Side-chain requirements of a nanobody against a DUF3077 domain-containing protein

A surface that mixes aliphatic and polar groups poses a chemical problem: a binder must cover the hydrocarbon without stripping water from polar atoms that it cannot pair. The site on this DUF3077 domain-containing protein from Gammaproteobacteria is of that kind. Its helices display leucine, isoleucine and valine among serine, asparagine and aspartate, and its proline-rich N-terminal loop offers a phenylalanine. The structures and binding outcomes described here all come from computational prediction, not measurement.

The target sequence is: MKKIVPDPPDSFPIPYISIIADLSLEDAKAHAAALMDSLSGTIELYLSTGAEDQRNVLLDNMGILTELLRALFGHMSTLERVHE

The starting nanobody (VHH) is: EVQLVESGGGVVQPGRSLRLSCAASGFTISIYLMHWVRQAPGKGLEWIGNIFLFGLLIYNPSLKSLVTISRDDSTNTLYLQMNSLRAEDTAIYYCARNVGPKLSPSSLYWGKGTLVTVSS

The predicted pose of the binder on its target:
């Protein structure tokens, strides 16, 4: 009765791979730059933060950002093969 | 205590716009990956988009032209602006906070949800 929200499924994938599949090489480069800027800012915030709980969250964010960058660079590599 | 409370839902005519709010308490939203997700009646969950540190936005491509996600750090509130609403946009809308180092559904902390009904 209290919970009307269904429990999330074990695999509710955020469809990042399908999102990036339609990006042009130009747009993929722009996304990569934005992700790198966010990663750089996250590292700077991590280094300036003394609170352990906040530092742990920032480390988690770095993990997420590197997974997104890896997927995006994979997509860019695919696009380069198509355009050769 | 971590809480996410969505509001702004209701009955709206097709073609209209609506802005949903997600009031966060017990944590600072600006340092977390935050999501909007919806579930239409009898359907599975559909990811709308997310916002990350420094305003980094990623949208579901099928919804990108219809929605805008924003955040107000001074009020610790996440927003979803929806335009040109259609009957198929009828759903419960949730905000969610990512927890942990991976994009995993079991790593989401879910809000209470707010119902949007698009009907003439």
């Amino acid at each position: 009765m209290k919970k009307i929200v269904p429990d999330p499924p074990d695999s509710f994938p955020i469809p990042y791979i399908s999102i990036i599949a339609d990006l042009s090489l130009e747009d993929a480069k722009a996304h990569a730059a934005a992700l790198m800027d966010s990663l750089s800012g996250t590292i700077e915030l991590y280094l300036s933060t003394g609170a352990e709980d906040q530092r742990n969250v920032l480390l988690d964010n770095m993990g997420i950002l590197t997974e997104l960058l890896r997927a995006l660079f994979g997509h860019m590599s695919t696009l380069e093969r198509v355009h050769e | 205590e971590v809480q996410l409370v969505e509001s702004g839902g209701g009955v709206v005519q097709p073609g209209r716009s609506l802005r949903l709010s997600c009031a966060a308490s017990g944590f600072t939203i600006s340092i977390y990956l935050m999501h909007w997700v919806r579930q239409a009646p009898g359907k599975g969950l559909e990811w709308i988009g997310n916002i990350f540190l420094f305003g980094l936005l990623i949208y579901n491509p099928s919804l990108k032209s219809l929605v805008t996600i924003s955040r107000d750090d001074s009020t610790n509130t996440l927003y979803l602006q929806m335009n040109s609403l259609r009957a198929e946009d009828t759903a419960i809308y949730y905000c969610a906070r990512n927890v942990g180092p991976k994009l995993s559904p079991s790593s989401l902390y879910w809000g209470k949800g707010t119902l949007v009904t698009v009907s003439s």

Numbering is sequential along each chain and follows no antibody scheme. Target residues are marked as such, and all others belong to the nanobody. Each variant is built on and compared with the reference, the best design so far, which is initially the starting nanobody.

The variant p.Tyr32Leu/p.Pro101Leu is predicted to bind far worse. In the reference, Tyr32 of CDR1 rests on target Val57, while Pro101 of CDR3 lies against target Asp60 and shares a backbone hydrogen bond with target Ile64. The variant cannot be placed reliably on the target. Losing proline's rigidity may unsettle CDR3, but the two mutations are not separated.

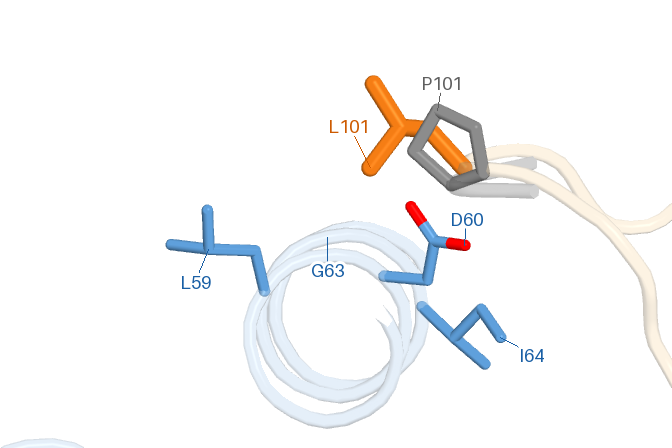
The p.Pro101Leu site, with the old side chain in gray, the new one in orange, and target Leu59, Asp60, Gly63 and Ile64 in blue. The close-ups each come from a single predicted structure, whose polar contacts are dashed; the text follows the consensus of the predictions, so the two can differ.

With p.Tyr32Ala/p.Gly100Gln, predicted affinity falls. Alanine gives up the contact with target Val57, and Gln100 in CDR3 only grazes target Ile64, as glycine did. The Leu103 backbone gains a hydrogen bond to target Glu67, but Phe52 leaves target Ile64 and Trp110 leaves target Phe12.

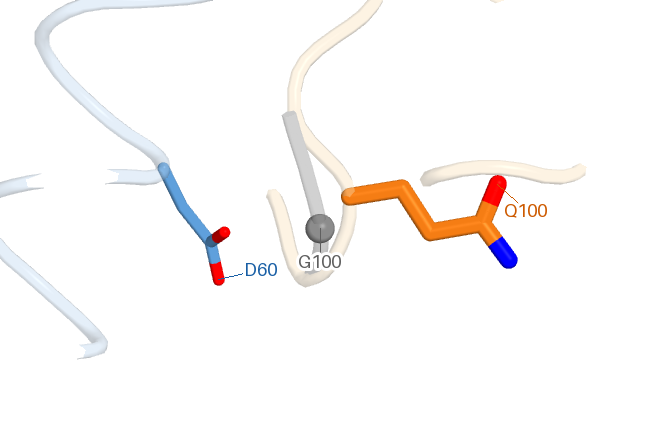
The p.Gly100Gln mutation beside target Asp60.

The pair p.His35Leu/p.Asn98Phe is predicted to be neutral and is not retained. Position 35 in CDR1 loses its contact with target Ile14, while Phe98 in CDR3 meets target Ile64 as asparagine did. New packing by Leu33 and Val37 may offset the loss of contact between Phe52 and target Ile64.

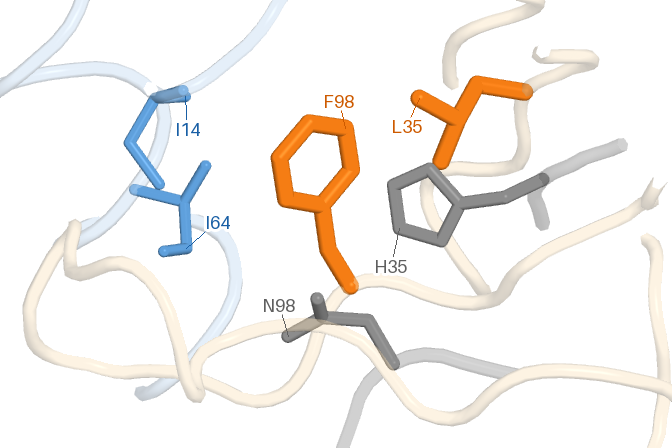
The p.His35Leu/p.Asn98Phe mutations with target Ile14 and Ile64.

In CDR2, p.Phe52Thr/p.Leu56Lys underperforms in silico. Phe52 originally covers target Asn61, Ile64 and Leu65, and Leu56 covers target Ala34 and Leu35. No dependable arrangement emerges for the variant, but a small polar group and a charged one plausibly suit these largely nonpolar helical patches poorly.

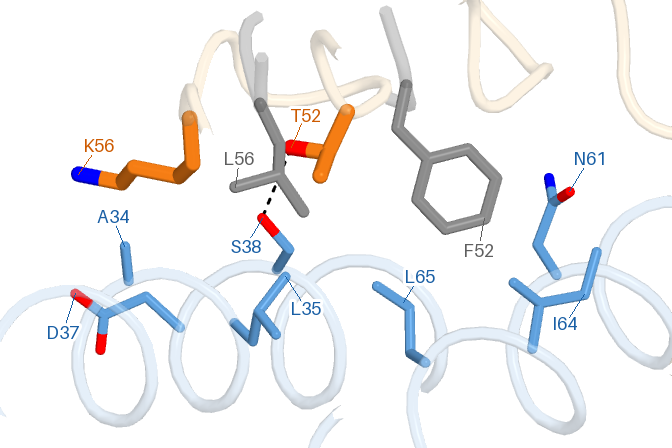
The p.Phe52Thr/p.Leu56Lys mutations among target residues including Ala34, Leu35, Asn61, Ile64 and Leu65.

A predicted loss follows p.Tyr32Phe/p.Gly100Glu. Phenylalanine preserves the contact with target Val57, whereas glutamate finds no stable partner. The nanobody shifts, gaining contacts with target Ser38 but parting Phe52 from target Ile64 and Leu103 from target Ile14. Repulsion between Glu100 and target Asp60 is one possible cause.

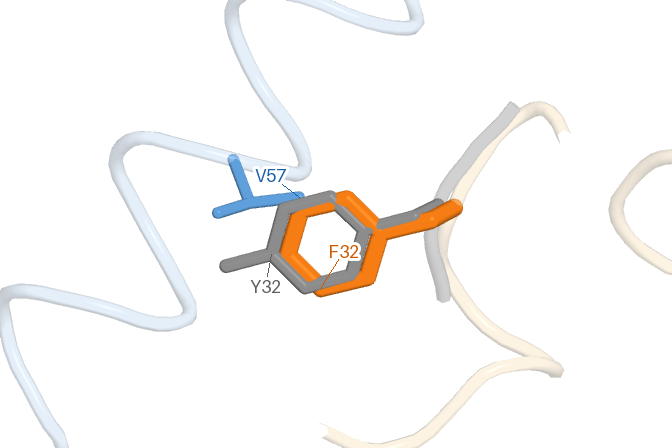
The p.Tyr32Phe mutation beside target Val57.

The variant p.Tyr59Trp/p.Pro101Val is predicted to be deleterious. Tyr59 of CDR2 only brushes target Ile19 in the reference, whereas Pro101 engages target Asp60 and Ile64. The new binding geometry is uncertain, and although suspicion again falls on replacing the proline, the bulkier tryptophan may contribute.

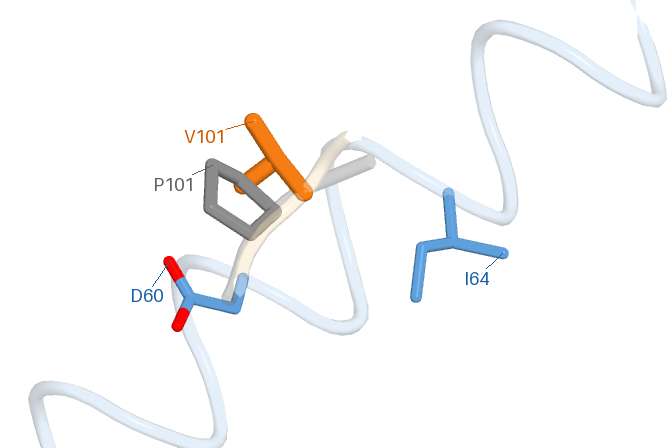
The p.Pro101Val mutation with target Asp60 and Ile64.

On its own, p.Phe52Val is predicted to bind worse, and the complex cannot be modelled with confidence. Valine is hydrophobic but, like threonine, short and branched near the backbone. The ring's reach across target Asn61, Ile64 and Leu65 therefore seems to matter beyond nonpolar character alone.

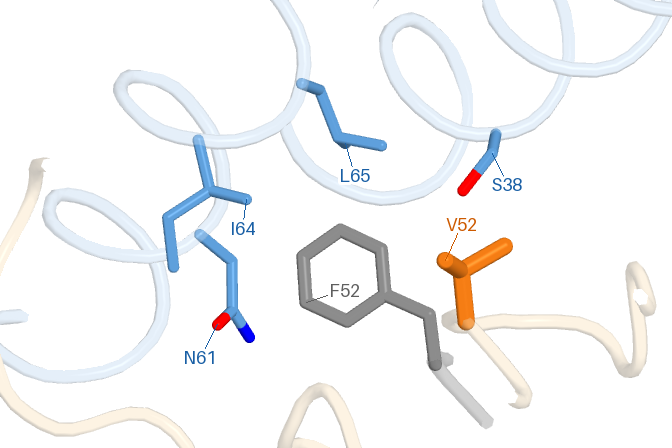
The p.Phe52Val mutation with target Ser38, Asn61, Ile64 and Leu65.

For p.Ile31Ser/p.Phe54Gly, predicted affinity falls. In the reference, Ile31 of CDR1 touches target Val57 and hydrogen-bonds through its backbone to target Asn61, while Phe54 of CDR2 lies over target Gly41 and Thr42. Both mutations remove nonpolar surface, a likely cost, although no trustworthy structure shows the consequences.

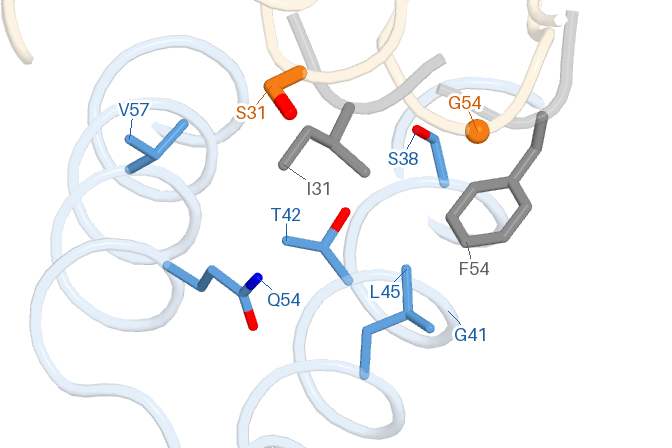
The p.Ile31Ser/p.Phe54Gly mutations among target residues including Gly41, Thr42, Gln54 and Val57.

The single mutation p.Tyr32Ser leaves predicted affinity about the same and is not kept. Serine loses the contact with target Val57, and Leu56 leaves target Ala34. In apparent compensation, Thr28 hydrogen-bonds to target Gln54, the Leu103 backbone bonds to target Glu67, and Phe54 reaches target Ser38. The ring at position 32 thus appears dispensable, which points toward the partner mutations in the earlier losses involving it.

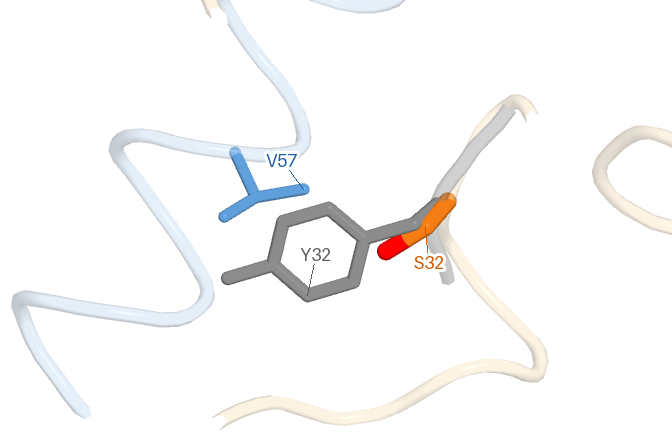
The p.Tyr32Ser mutation beside target Val57.

The combination p.Ile31Thr/p.Lys102Glu underperforms in silico. Thr31 keeps the backbone hydrogen bond to target Asn61 but loses the packing against target Val57. Position 102 in CDR3 skims target Ile64 with either charge. The lost packing, an added acid near target Asp60, or both could be responsible.

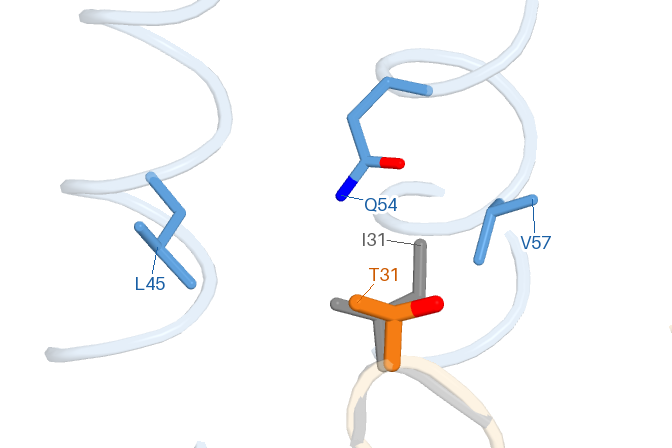
The p.Ile31Thr mutation with target Leu45, Gln54 and Val57.

Combining p.Leu33Ser/p.Pro101Val gives a predicted loss. Leu33 of CDR1 sits against target Ile64, whereas serine only grazes target Tyr16 and Asn61. Val101 still meets target Asp60 but lacks the backbone hydrogen bond to target Ile64, consistent with proline helping to shape the loop. Despite some new contacts elsewhere, Ile31 also loses target Val57 and Leu103 loses target Ile14.

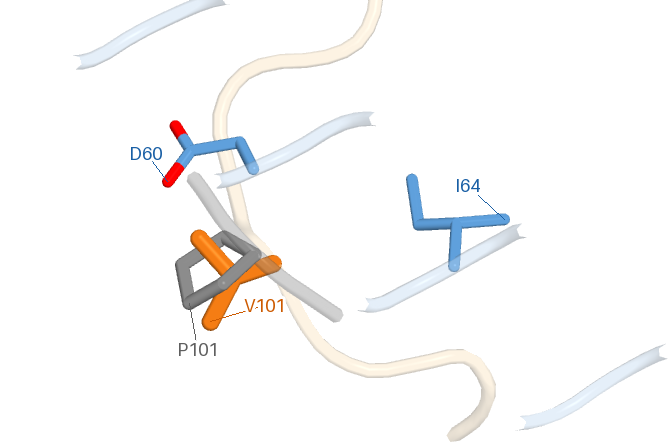
Target Asp60 and Ile64 around the p.Pro101Val mutation.

The variant p.His35Trp/p.Leu53Tyr is predicted to bind worse. Tryptophan fails to keep histidine's contact with target Ile14, and Tyr53 in CDR2 exchanges packing against target Thr42 for a backbone hydrogen bond to target Ser38. Neither larger ring finds steady packing on the target, which may explain the result.

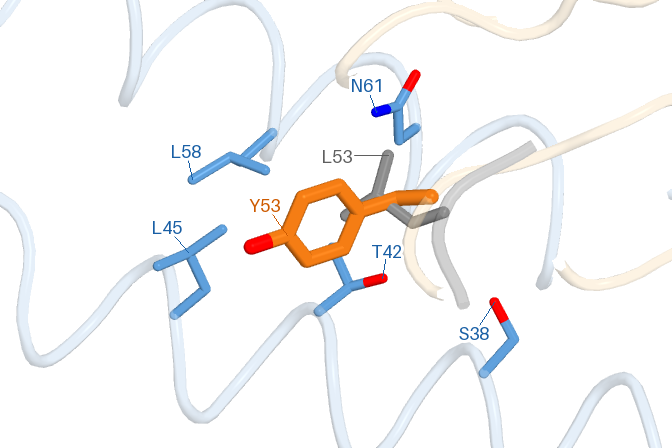
The p.Leu53Tyr mutation with target Ser38, Thr42, Leu45, Leu58 and Asn61.

With p.Leu33Val, predicted affinity rises, and this variant becomes the reference. Leucine packed against target Ile64, while valine makes only glancing contact with target Asn61 and Ile64, so the contacts do not explain the gain. A compact nonpolar residue may let the neighbouring loops settle more comfortably.

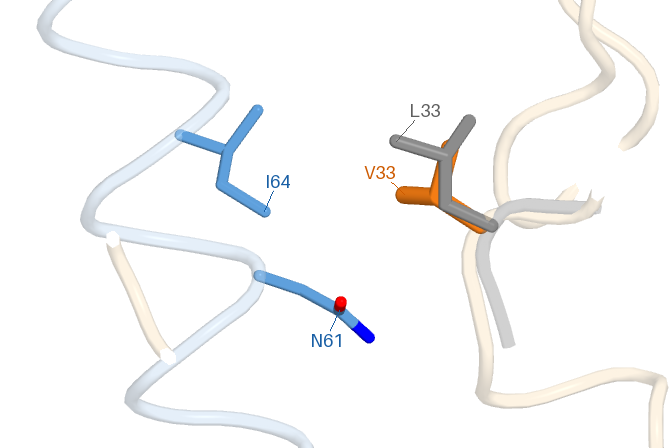
The p.Leu33Val mutation with target Asn61 and Ile64.

On this background, p.Tyr32Phe/p.Pro105Trp is predicted to be neutral and is set aside. Phe32 stays on target Val57. In CDR3, Pro105 lay against target Phe12 and Pro13, whereas tryptophan covers target Pro8 and Pro9 and forms a backbone hydrogen bond with target Phe12. Phe54 gains helical contacts, but Leu108 and Trp110 lose target Phe12, suggesting an even exchange.

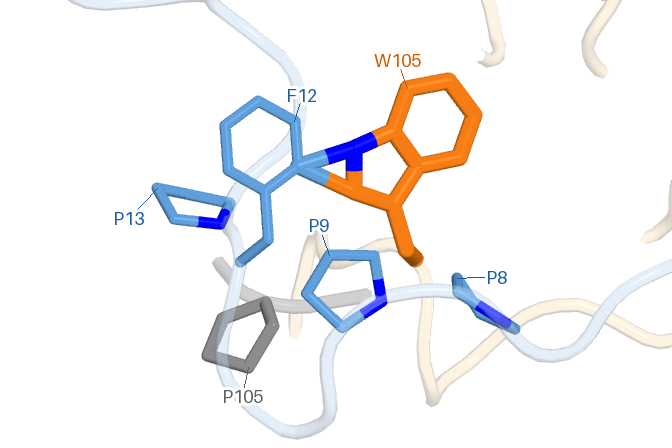
The p.Pro105Trp mutation with target Pro8, Pro9, Phe12 and Pro13, the old nanobody being superposed on the new pose.

The pair p.Ile29Phe/p.Asn98Gln outperforms the reference in silico and replaces it. Position 29 in CDR1 has no stable target contact before or after. Asn98 now only brushes target Ile64, and glutamine, one methylene longer, packs against it. Phe54 also gains target Leu45, and Pro105 gains target Pro8. Either the added reach or an indirect effect of Phe29 on loop shape could account for the result.

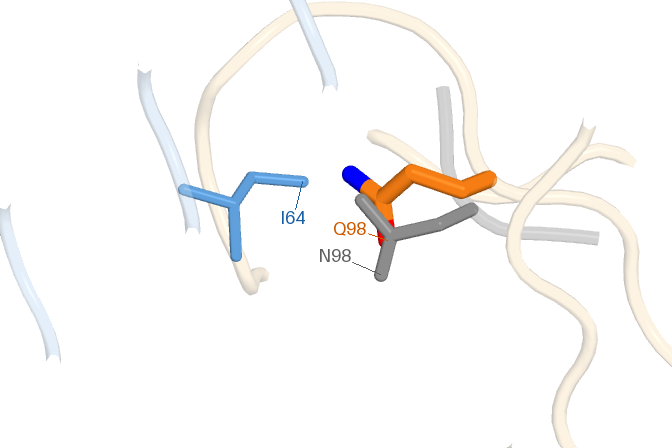
The p.Asn98Gln mutation beside target Ile64.

Predicted binding is essentially unchanged by p.Phe54Leu/p.Pro105Leu, so the reference stands. Leu54 keeps target Gly41 but gives up target Ser38 and Leu45. Leu105 trades target Pro8 for target Ile14 and adds a backbone hydrogen bond to its packing with target Phe12. Framework residues Val37 and Leu45 lose that phenylalanine, and the gains and losses appear to cancel.

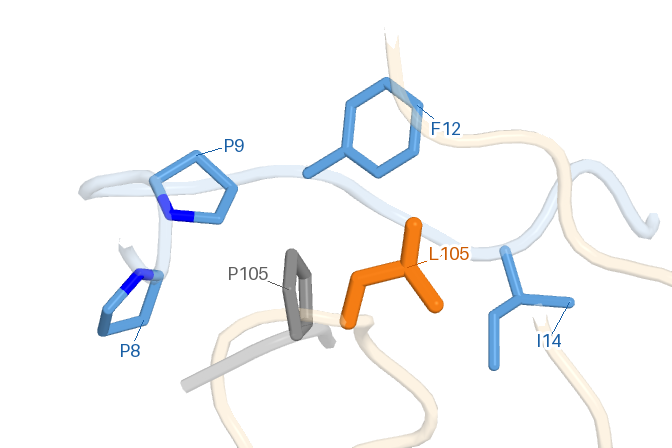
The p.Pro105Leu mutation with target Pro8, Pro9, Phe12 and Ile14.

The variant p.Ile58Leu/p.Pro105Tyr brings a predicted gain and becomes the reference. Position 58 in CDR2 moves from target Ile19 and His31 to target Tyr16. Tyr105 gives up target Pro8 but lies against target Phe12, which Val37, Leu45 and Trp110 cease to contact. Aromatic pairing or a better-fitting leucine may outweigh these losses, but neither mutation is tested alone.

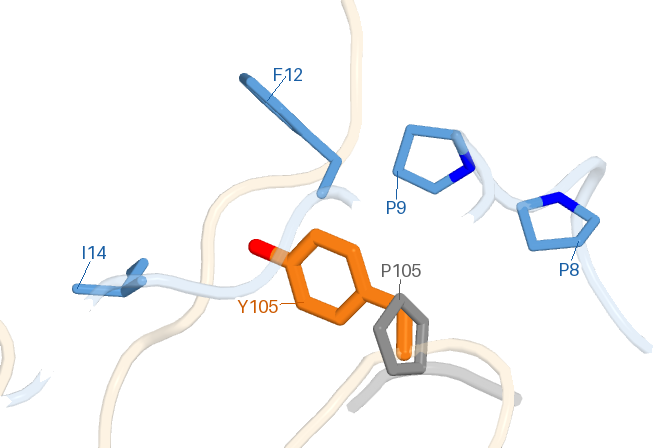
The p.Pro105Tyr mutation with target Pro8, Pro9, Phe12 and Ile14.

The combination p.Tyr32Thr/p.Phe54Val is predicted to be deleterious. Thr32 scarcely reaches target Val57, and Val54 keeps target Ser38 but loses target Gly41. Leu53 gains target Thr42, while Thr28 loses its hydrogen bond to target Gln54. Because serine was tolerated at position 32 and leucine at 54, albeit in other backgrounds, valine may be too short to cover the helix at the glycine.

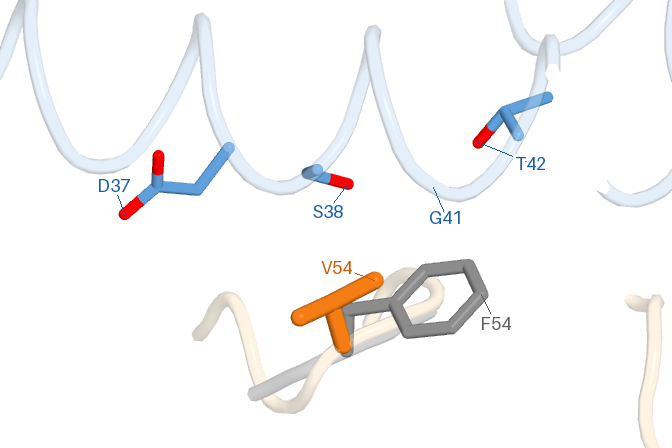
The p.Phe54Val mutation with target Asp37, Ser38, Gly41 and Thr42.

The best design overall carries p.Ile29Phe/p.Leu33Val/p.Ile58Leu/p.Asn98Gln/p.Pro105Tyr. It is predicted to bind far better than the starting nanobody, and its interface is modelled with confidence.

Its sequence is: EVQLVESGGGVVQPGRSLRLSCAASGFTFSIYVMHWVRQAPGKGLEWIGNIFLFGLLLYNPSLKSLVTISRDDSTNTLYLQMNSLRAEDTAIYYCARQVGPKLSYSSLYWGKGTLVTVSS

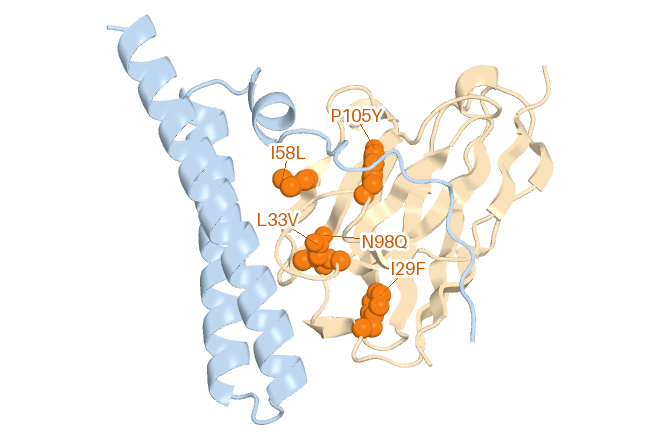
The whole final complex, with the target in pale blue, the nanobody in pale orange and the side chains that differ from the start as orange spheres.

For this target, the predictions favor broad, mostly nonpolar coverage of the helices. Phe52 spans target Ile64, Leu65 and Leu68, with Gln98 and Leu103 also on target Ile64 and Pro101 on target Asp60. Ile31 covers target Gln54, Val57 and Leu58, while Phe54 and Leu56 cover the helix face from target Ala34 to Gly41. Hydrogen bonds from Thr28 and the backbones of Ile31 and Leu53 pair with target Gln54, Asn61 and Ser38, respectively. Toward the target's N terminus, Leu58 meets target Tyr16 and Tyr105 meets target Phe12, supported by framework residues including Leu45, Trp47 and Trp110.

The clearest predicted preferences, each isolated by a single mutation, are for phenylalanine over valine at 52 and valine over leucine at 33, while position 32 can do without its ring. Paired mutations more tentatively favor keeping Ile31, Gly100, Pro101 and sizeable hydrophobic residues at 54 and 56, and adopting Phe29 with Gln98 and Leu58 with Tyr105. They argue against small or polar replacements at the hydrophobic anchors, acids at 100 or 102, and large rings at 35 and 53 together. Across the series, predicted affinity appears to depend more on how side chains fit than on simply adding contacts.